# Side-chain substitutions in a minibinder against an Anaerotruncus SseB-domain protein

The starting design was a 63-residue helical minibinder directed at an SseB protein N-terminal domain-containing protein from Anaerotruncus.

Target sequence: MNFPGQDKEELLELKQLLKEYRVLRTEQLYRWFSDKDRRVVGNMLSYLRRGGQLVSDPSGSLLALNEPELKKGLDEKRIAAFWVLAGFADRVEYHACGEYPVQLFFFMAGEEYEIVYVPYGNEGMMGALFSQREQSGTHILVIVETPEQIETLEIPGADWFCTVANDGTIQRYLQEESE

Starting binder sequence: KYTLFSDEELDDILDKFFPTSNDEKLAKAVRKILRRMKKHGPTLQFRSPELKKIVKEAYDLSN

Predicted complex (target, then binder):
């Protein structure tokens, strides 16, 4: 089945997501294209799969451009960061993988946002890494595994903190000043 | 396959696109994206057609 006109641009965008982020959950693509009917997104995925332009695992829950990439599996930190990014899909101007410790960054309304994942127990190390960084006006969105981590995190420039469930549900927290 | 920019070359390119503009946020965004494209190769992770056009033109002029 061929897709005319504007759907070609969206098919290219879908492949570029997998090129940049390697392995994504299928549901993340549905969230990314949430302005479209799910059936339309499903047809895009089927079209690319039949054409050999993407592959999926046996359950259909994971996507990659090819089998070598799929075999590497999910990067759990990047997957969580992509859920956060996808929440801004309708407003994002540009997005890409970051360099450690940044998972992803994006531009929204001319402002730069960096998404950082802090594993449980890494609060001190992450605080130290970010205390050494030059403040640049970049917004930092911090993913934690449990809200209790926020109590000890010191990341200059952090706008808010969040948790990300496996289904992409996000809860957002503001860090309160110590008394 | 990829060309290194100096910061001066980037600023010259941006000034050419926005000679009378006060839109410092746009210029900063374009500069950061161009630096990434120089380091990691051209990318198409744009969702803003206006930003994509501006960055692609700036990238093409620098090559």
């Amino acid at each position: 089945m061929n897709f005319p006109g504007q759907d070609k641009e969206e098919l290219l965008e879908l492949k570029q997501l997998l090129k940049e982020y390697r392995v994504l959950r299928t549901e993340q693509l549905y969230r990314w294209f949430s302005d479209k009917d799910r059936r339309v997104v499903g047809n895009m995925l089927s079209y690319l799969r039949r054409g050999g332009q993407l592959v999926s695992d046996p359950s259909g829950s994971l996507l990659a451009l090819n089998e070598p990439e799929l075999k590497k599996g999910l990067d759990e930190k990047r997957i969580a960061a992509f859920w956060v990014l996808a929440g801004f899909a309708d407003r994002v101007e540009y997005h890409a993988c970051g360099e450690y410790p940044v998972q992803l960054f994006f531009f929204m309304a001319g402002e730069e946002y960096e998404i950082v994942y802090v594993p449980y127990g890494n609060e001190g190390m992450m605080g130290a890494l970010f205390s050494q960084r030059e403040q640049s006006g970049t917004h930092i969105l911090v993913i934690v595994e449990t809200p209790e981590q926020i109590e000890t995190l010191e990341i200059p420039g952090a706008d808010w903190f969040c948790t990300v469930a496996n289904d992409g549900t996000i809860q957002r927290y503001l860090q309160e000043e110590s008394e | 396959k990829y060309t290194l920019f100096s910061d001066e070359e980037l600023d010259d390119i941006l000034d050419k696109f926005f000679p009378t503009s006060n839109d410092e946020k746009l210029a900063k965004a374009v500069r950061k994206i161009l630096r990434r494209m120089k380091k990691h190769g051209p990318t198409l992770q744009f969702r803003s057609p206006e930003l994509k056009k501006i960055v692609k033109e700036a990238y093409d002029l620098s090559n």

Every structure and binding outcome described here was predicted computationally, not measured.

The binder's second helix lay across target strands bearing Tyr94, Phe105 and Phe107, with its basic side chains reaching target Glu20, Glu99, Glu111 and Glu112. The following loop paired its backbone with target Glu93 and His95, and binder Arg47 formed a salt bridge with target Glu13. Each round was compared with the template, the best design up to that point.

## Round 1: L44N and Q45N

For L44N and Q45N, the predicted outcome was a large gain of affinity. Binder Leu44 had only grazed target Gln16, whereas Asn44 packed against it. Binder Asn45 kept the glutamine's backbone pairing with target His95 and added hydrogen bonds to target Gln16, Glu20 and His95. The shorter amide probably suited this polar site better, although neither substitution was tested alone. Both entered the template.

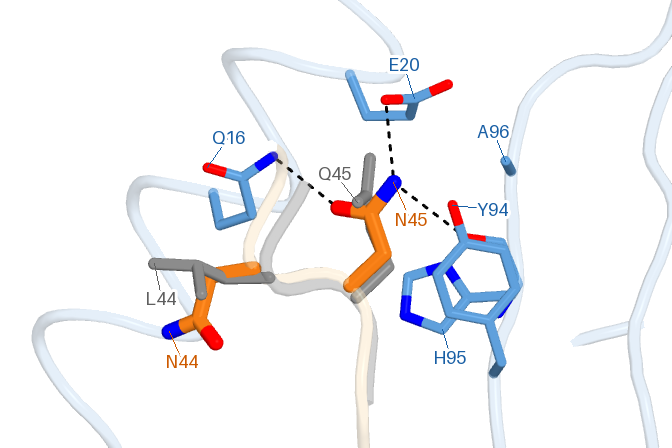
Q45N and L44N near target Gln16, Glu20 and His95, with old side chains gray, new ones orange and target residues blue. Only one of the repeated predictions is pictured each time, with dashes for its possible hydrogen bonds; only those that persist from model to model count as bonds in the text.

## Round 2: K32F, R47G and S48H

Carrying K32F, R47G and S48H, the binder was predicted to attach far less firmly, and no reliable complex emerged. In the template, binder Lys32 formed salt bridges with target Glu112 and Glu114, Arg47 reached target Glu13 and Trp32, and Ser48 paired with target Glu93. Removing two positive charges from an acidic interface was a plausible cause.

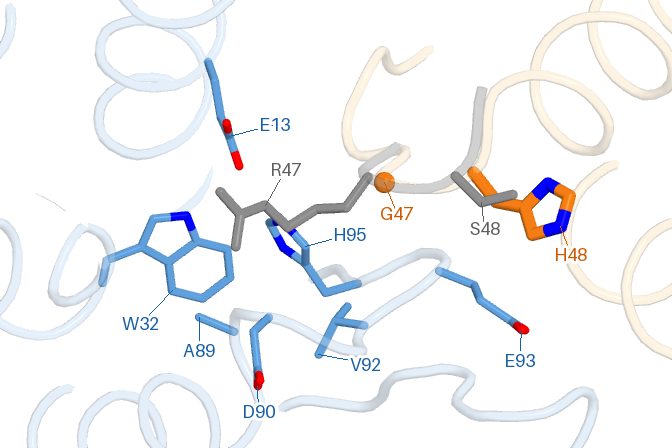
R47G and S48H near target Glu13, Trp32 and Glu93.

## Round 3: N45T, R47G and S48A

Computed affinity following N45T, R47G and S48A turned out far lower, again without a credible pose. All three binder positions had paired with the target strand at Glu93 or His95. Glycine retains the necessary backbone groups, but its flexibility and the loss of polar side chains may have loosened the loop.

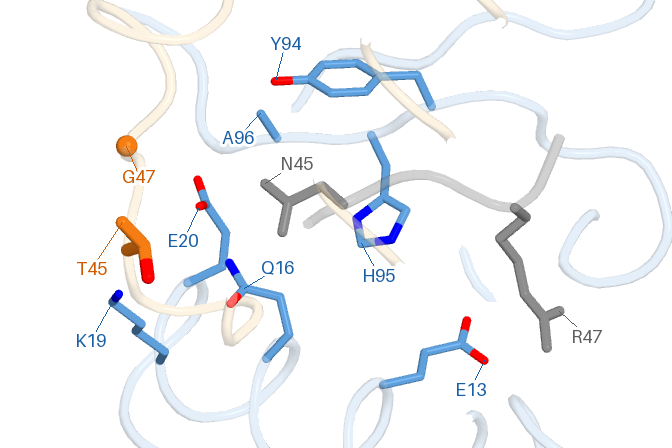
N45T and R47G near target Glu13, Gln16 and His95, with the variant laid onto the template's pose.

## Round 4: R36H and N44D

Introducing R36H and N44D left predicted binding about steady, and the template was retained. Binder His36 still packed against target Ala96 and Phe105 but lost the arginine's bonds to target Glu20 and Cys97, while Asp44 drew back from target Gln16. In a shifted pose, binder Lys39 and His40 gained contacts with target Glu99, perhaps compensating.

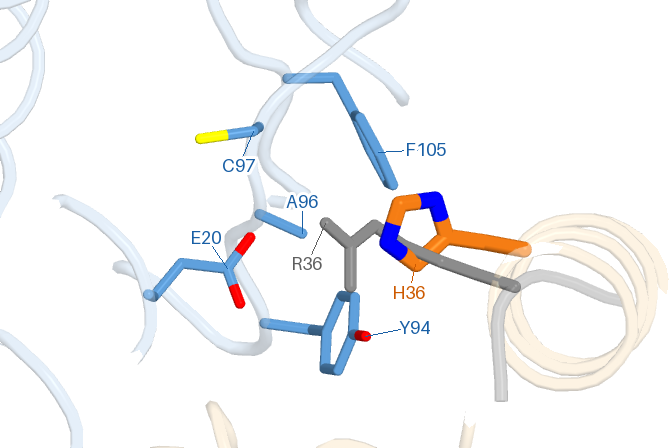
R36H near target Glu20, Ala96, Cys97 and Phe105.

## Round 5: N45I and R47N

After N45I and R47N, predicted affinity was far lower, and the binder could not be placed confidently. Isoleucine cannot reproduce the side-chain hydrogen bonds of binder Asn45 to target Gln16 and Glu20. Asparagine lacks the reach and charge that binder Arg47 offered target Glu13.

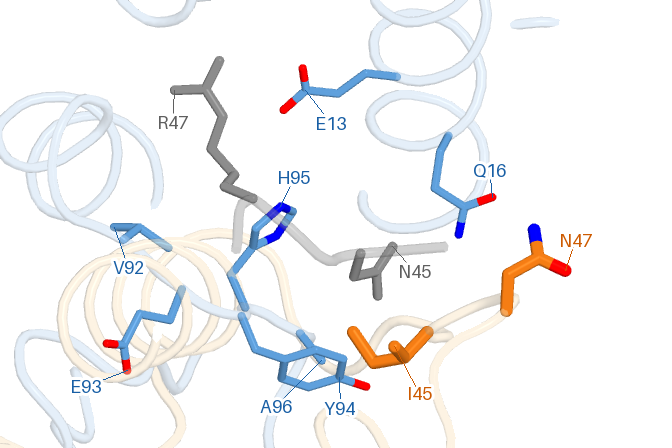
N45I and R47N near target Glu13, Gln16 and His95, with the variant superposed on the template's pose.

## Round 6: K32R, R36H and T43N

Given K32R, R36H and T43N, the binder was expected to bind better. Binder Arg32 preserved the packing against target Phe105 and Phe107 and the salt bridge to Glu112, though not that to Glu114. Binder Asn43 packed against and hydrogen-bonded to target Tyr94, which threonine had only brushed. With His36, the pose again shifted and binder Lys39 and His40 engaged target Glu99 more fully. All three substitutions were carried forward.

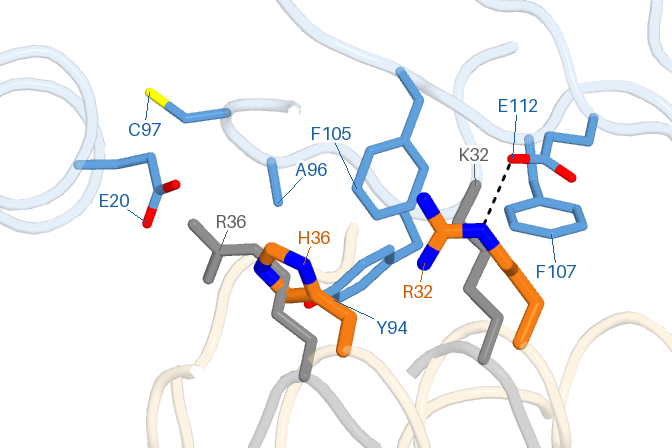
K32R and R36H near target Ala96, Phe105, Phe107 and Glu112.

## Round 7: K25S, N43A and N45Q

For K25S, N43A and N45Q, the computed result was a large loss of affinity. Binder Ser25 gave up the salt bridge to target Glu111, and Ala43 lost hold of target Tyr94. Binder Gln45 still bonded to target Glu20 but held His95 less extensively. The pose shifted, and new contacts from the binder's N-terminus to target Pro147 and Glu176 evidently did not compensate.

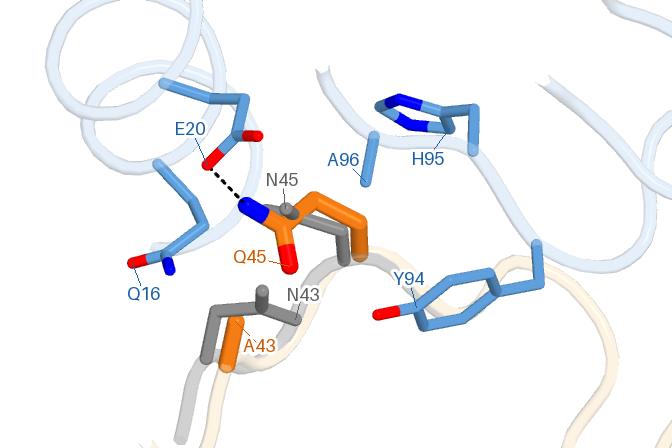
N45Q and N43A near target Glu20, Tyr94 and His95.

## Round 8: R32K and N43T

With R32K and N43T, the modelled binder attached much less firmly. Binder Lys32 kept the salt bridge to target Glu112 and gained a hydrogen bond to Thr138, but left Phe105. Binder Thr43 bonded to target Tyr94 without packing against it. Because His36 remained, this reversal suggested that the gain in round 6 depended on Arg32, Asn43 or both.

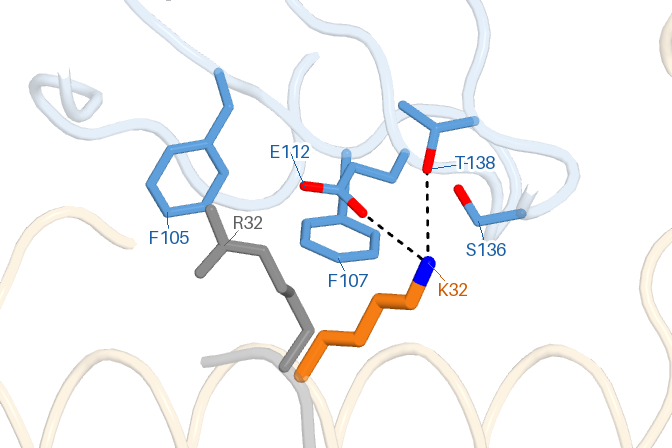
R32K near target Phe105, Phe107, Glu112 and Thr138.

## Round 9: I33M and H40Y

Predicted affinity following I33M and H40Y proved far lower. Binder Met33 still touched target Tyr94 and Phe107, and Tyr40 still hydrogen-bonded to target Glu99. However, the pose moved, and packing was lost between binder Arg32 and target Phe107 and between binder residues 39 and 40 and target Glu99. The new shapes may have seated the helix less well.

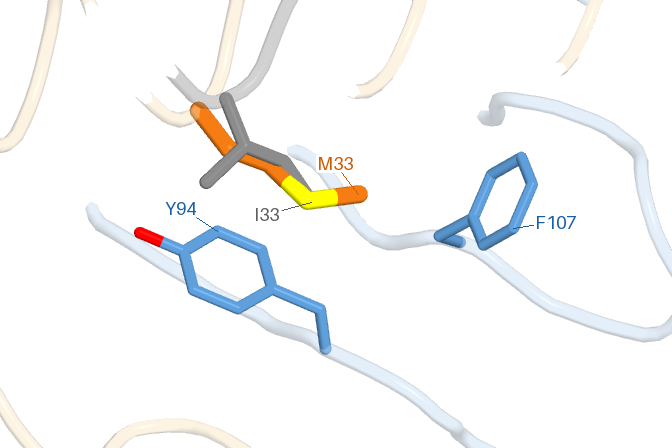
I33M near target Tyr94 and Phe107.

## Round 10: R32E, H36W and F46Y

Introducing R32E, H36W and F46Y gave much looser binding in the model. Binder Glu32 put a negative charge beside target Glu112, replacing a salt bridge with probable repulsion. Binder Trp36 spread over target Ala96 through Glu99 and Phe105, and Tyr46 stayed against target Tyr94, so broader packing did not rescue this combination.

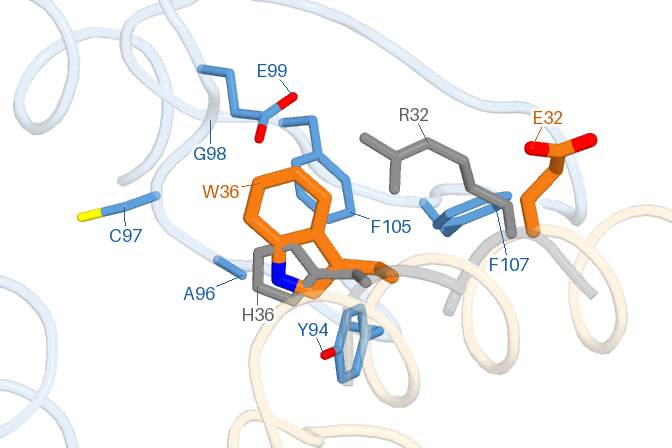
H36W and R32E near target Ala96, Glu99, Phe105 and Phe107.

## Round 11: N44D and F46M

After N44D and F46M, computed affinity was much lower. Both binder positions kept their target partners, Gln16 and Tyr94 respectively, but binder Ser48 lost its backbone bond to target Glu93. The contacts explained the size of the loss poorly. Since N44D had appeared in the neutral round 4, losing the aromatic ring was the likelier cause.

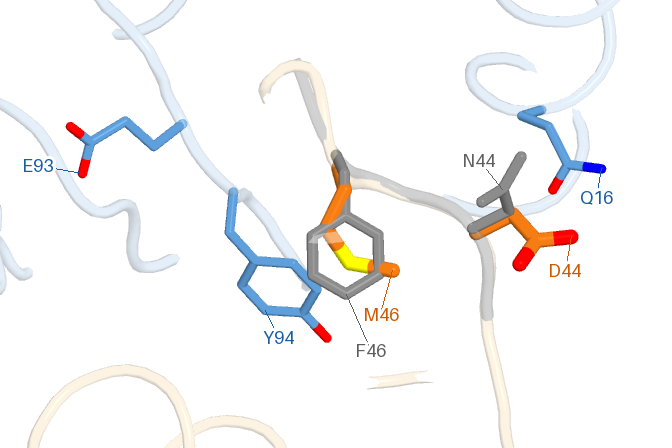
F46M and N44D near target Gln16, Glu93 and Tyr94.

## Round 12: N44S, F46Y and R47L

Given N44S, F46Y and R47L, the binder was predicted to bind far worse, with no dependable pose. Binder Asn44 and Phe46 had rested against target Gln16 and Tyr94. Leucine might mimic the packing of binder Arg47 against target Trp32 and Val92, but not its salt bridge to Glu13 or its hydrogen bond to the Ala89 backbone.

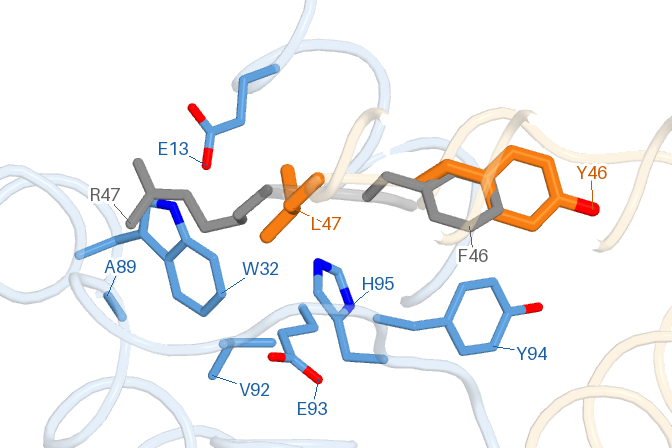
R47L and F46Y near target Glu13, Trp32, Ala89 and Tyr94.

## Round 13: K25E and N43I

For K25E and N43I, the predicted outcome was a loss of affinity. Binder Glu25 faced target Glu111 with a like charge where lysine had formed a salt bridge. Binder Ile43 bonded to target Tyr94 only through its backbone, and the pose shifted. Either change could have contributed.

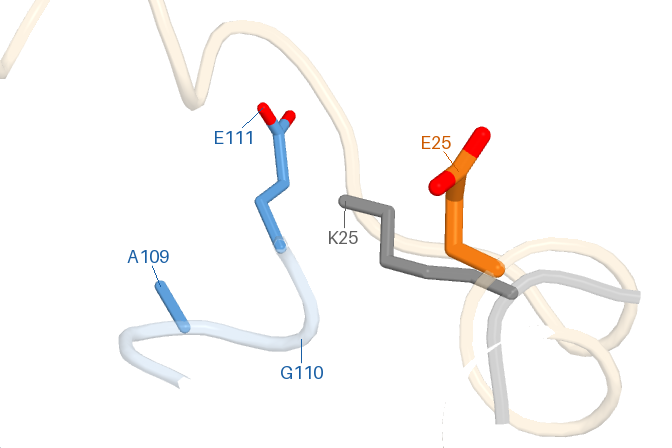
K25E near target Ala109, Gly110 and Glu111.

## Round 14: K39H and R47W

Carrying K39H and R47W, the binder was expected to attach far less firmly, and its position was unresolved. Binder Lys39 and Arg47 had formed salt bridges with target Glu99 and Glu13. Histidine is mostly uncharged at neutral pH and tryptophan is bulky and neutral, so both pairings were probably forfeited.

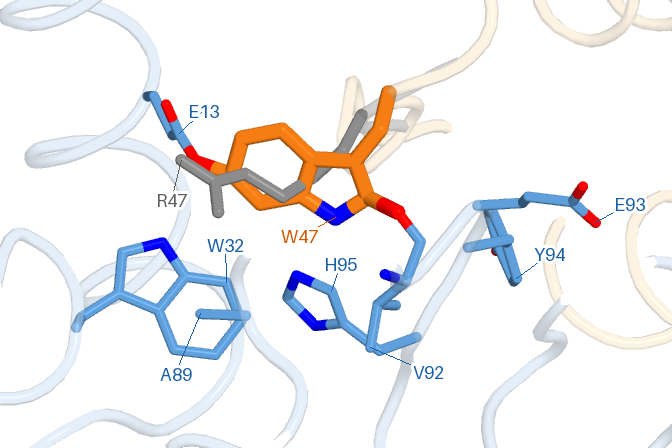
R47W near target Glu13, Trp32 and Val92.

## Round 15: R32Y and F46V

Modelled affinity following R32Y and F46V turned out far lower, with no convincing complex. Tyrosine could in principle pack against target Phe105 and Phe107, but lacks the charge binder Arg32 presented to target Glu112. Valine at binder position 46 would offer target Tyr94 less surface than phenylalanine had.

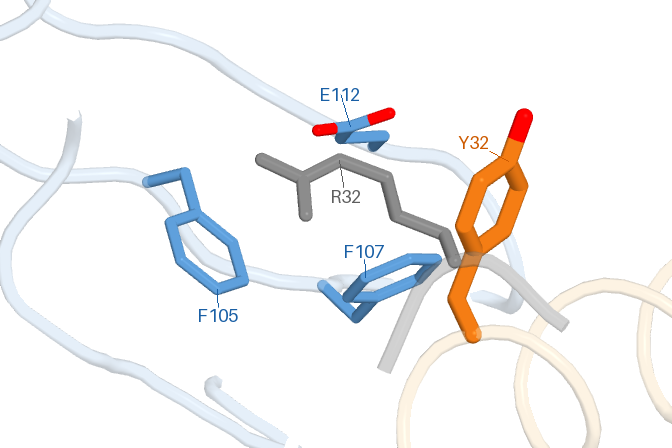
R32Y near target Phe105, Phe107 and Glu112.

## Round 16: M37W and S48D

Introducing M37W and S48D gave tighter predicted binding. Binder Met37 had scarcely reached target Tyr94, whereas Trp37 hydrogen-bonded to it. Binder Asp48 preserved the backbone pairing and packing with target Glu93, despite bringing a like charge close. The tryptophan offered the readier explanation, but its effect was not isolated. Both substitutions joined the template.

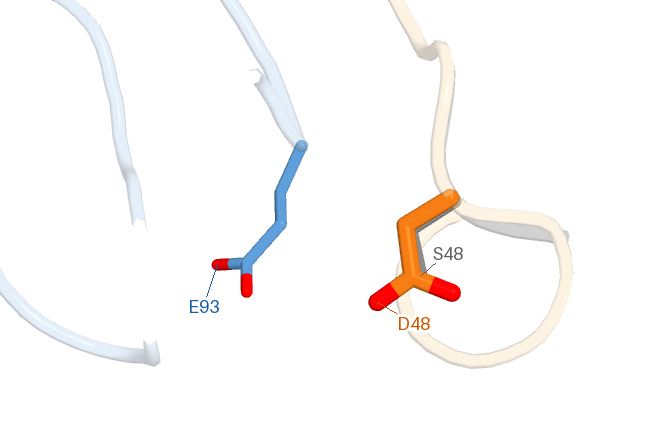
S48D beside target Glu93.

## Round 17: F46M and R47V

After F46M and R47V, predicted affinity was far lower, and no trustworthy pose was found. The pair removed the binder's ring beside target Tyr94 and its charge beside target Glu13. Valine is also too short to span target Trp32 and Ala89 as arginine had.

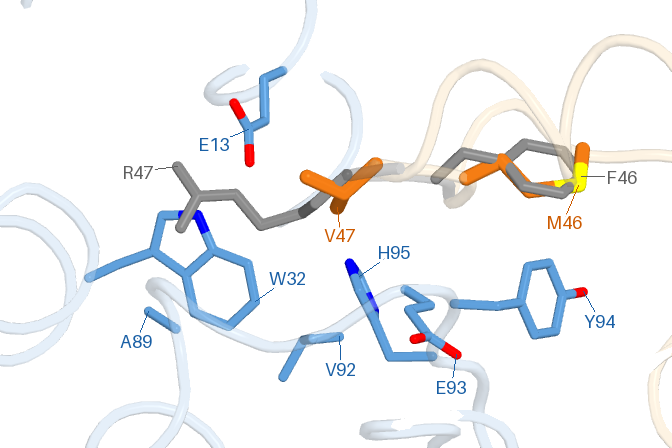
R47V and F46M near target Glu13, Trp32 and Tyr94.

## Round 18: K25T, R32P and H36E

Given K25T, R32P and H36E, the binder was computed to bind much worse. Binder Thr25 and Pro32 lost the salt bridges to target Glu111 and Glu112, and Glu36 kept target Phe105 but left Ala96. Proline may also have strained the helix. New contacts elsewhere, including binder Leu14 against target Phe88, did not make up the difference.

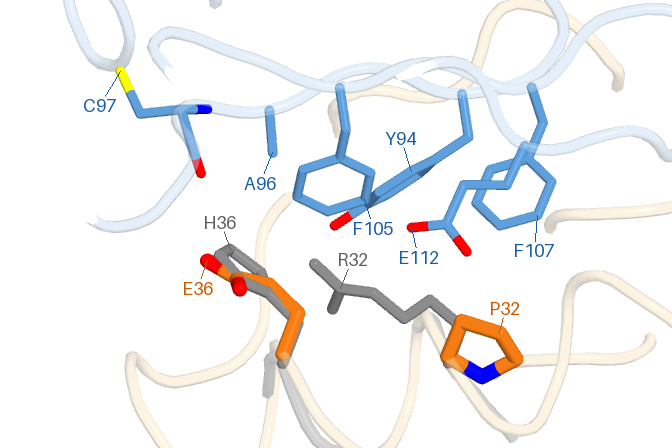
R32P and H36E near target Ala96, Phe105, Phe107 and Glu112.

## The final design and the target's preferences

The best design came from round 16 and carried K32R, R36H, M37W, T43N, L44N, Q45N and S48D. Its interface was confidently modelled, and its predicted binding was far better than that of the starting design.

Final binder sequence: KYTLFSDEELDDILDKFFPTSNDEKLAKAVRRILRHWKKHGPNNNFRDPELKKIVKEAYDLSN

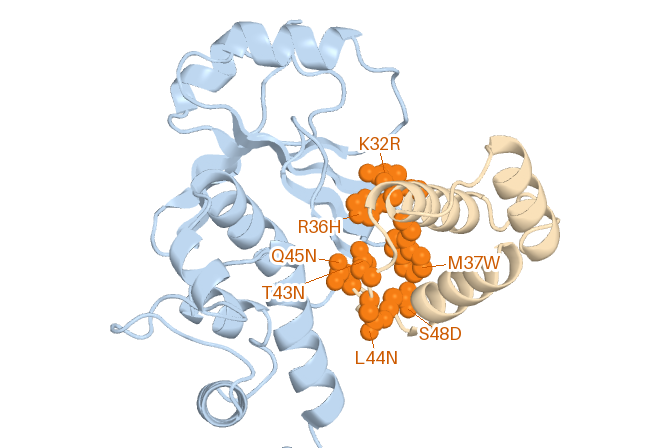
The final complex, with the target pale blue, the binder pale orange and side chains that differ from the start shown as orange spheres.

Because substitutions were always combined, preferences at single positions remain inferences. Along the binder helix, the predictions favored positive charges at Lys25, Arg32 and Lys39, facing target Glu111, Glu112 and Glu99, with His40 also bonding to Glu99. They favored Ala29 and Ile33 against target Phe107 and tolerated His36 against Phe105. Target Tyr94 was best surrounded by binder Ile33 and Phe46 for packing and Trp37 and Asn43 for hydrogen bonds.

In the binder loop, the predictions favored small amides at 44 and 45 beside target Gln16 and Glu20, intact backbone pairing with target Glu93 and His95, and above all Arg47: every variant lacking it also lacked a confident pose. They disfavored replacing Phe46 and placing neutral or acidic residues at binder positions 25 and 32, although an acid was accepted at 48, where the backbone supplied the hydrogen bond.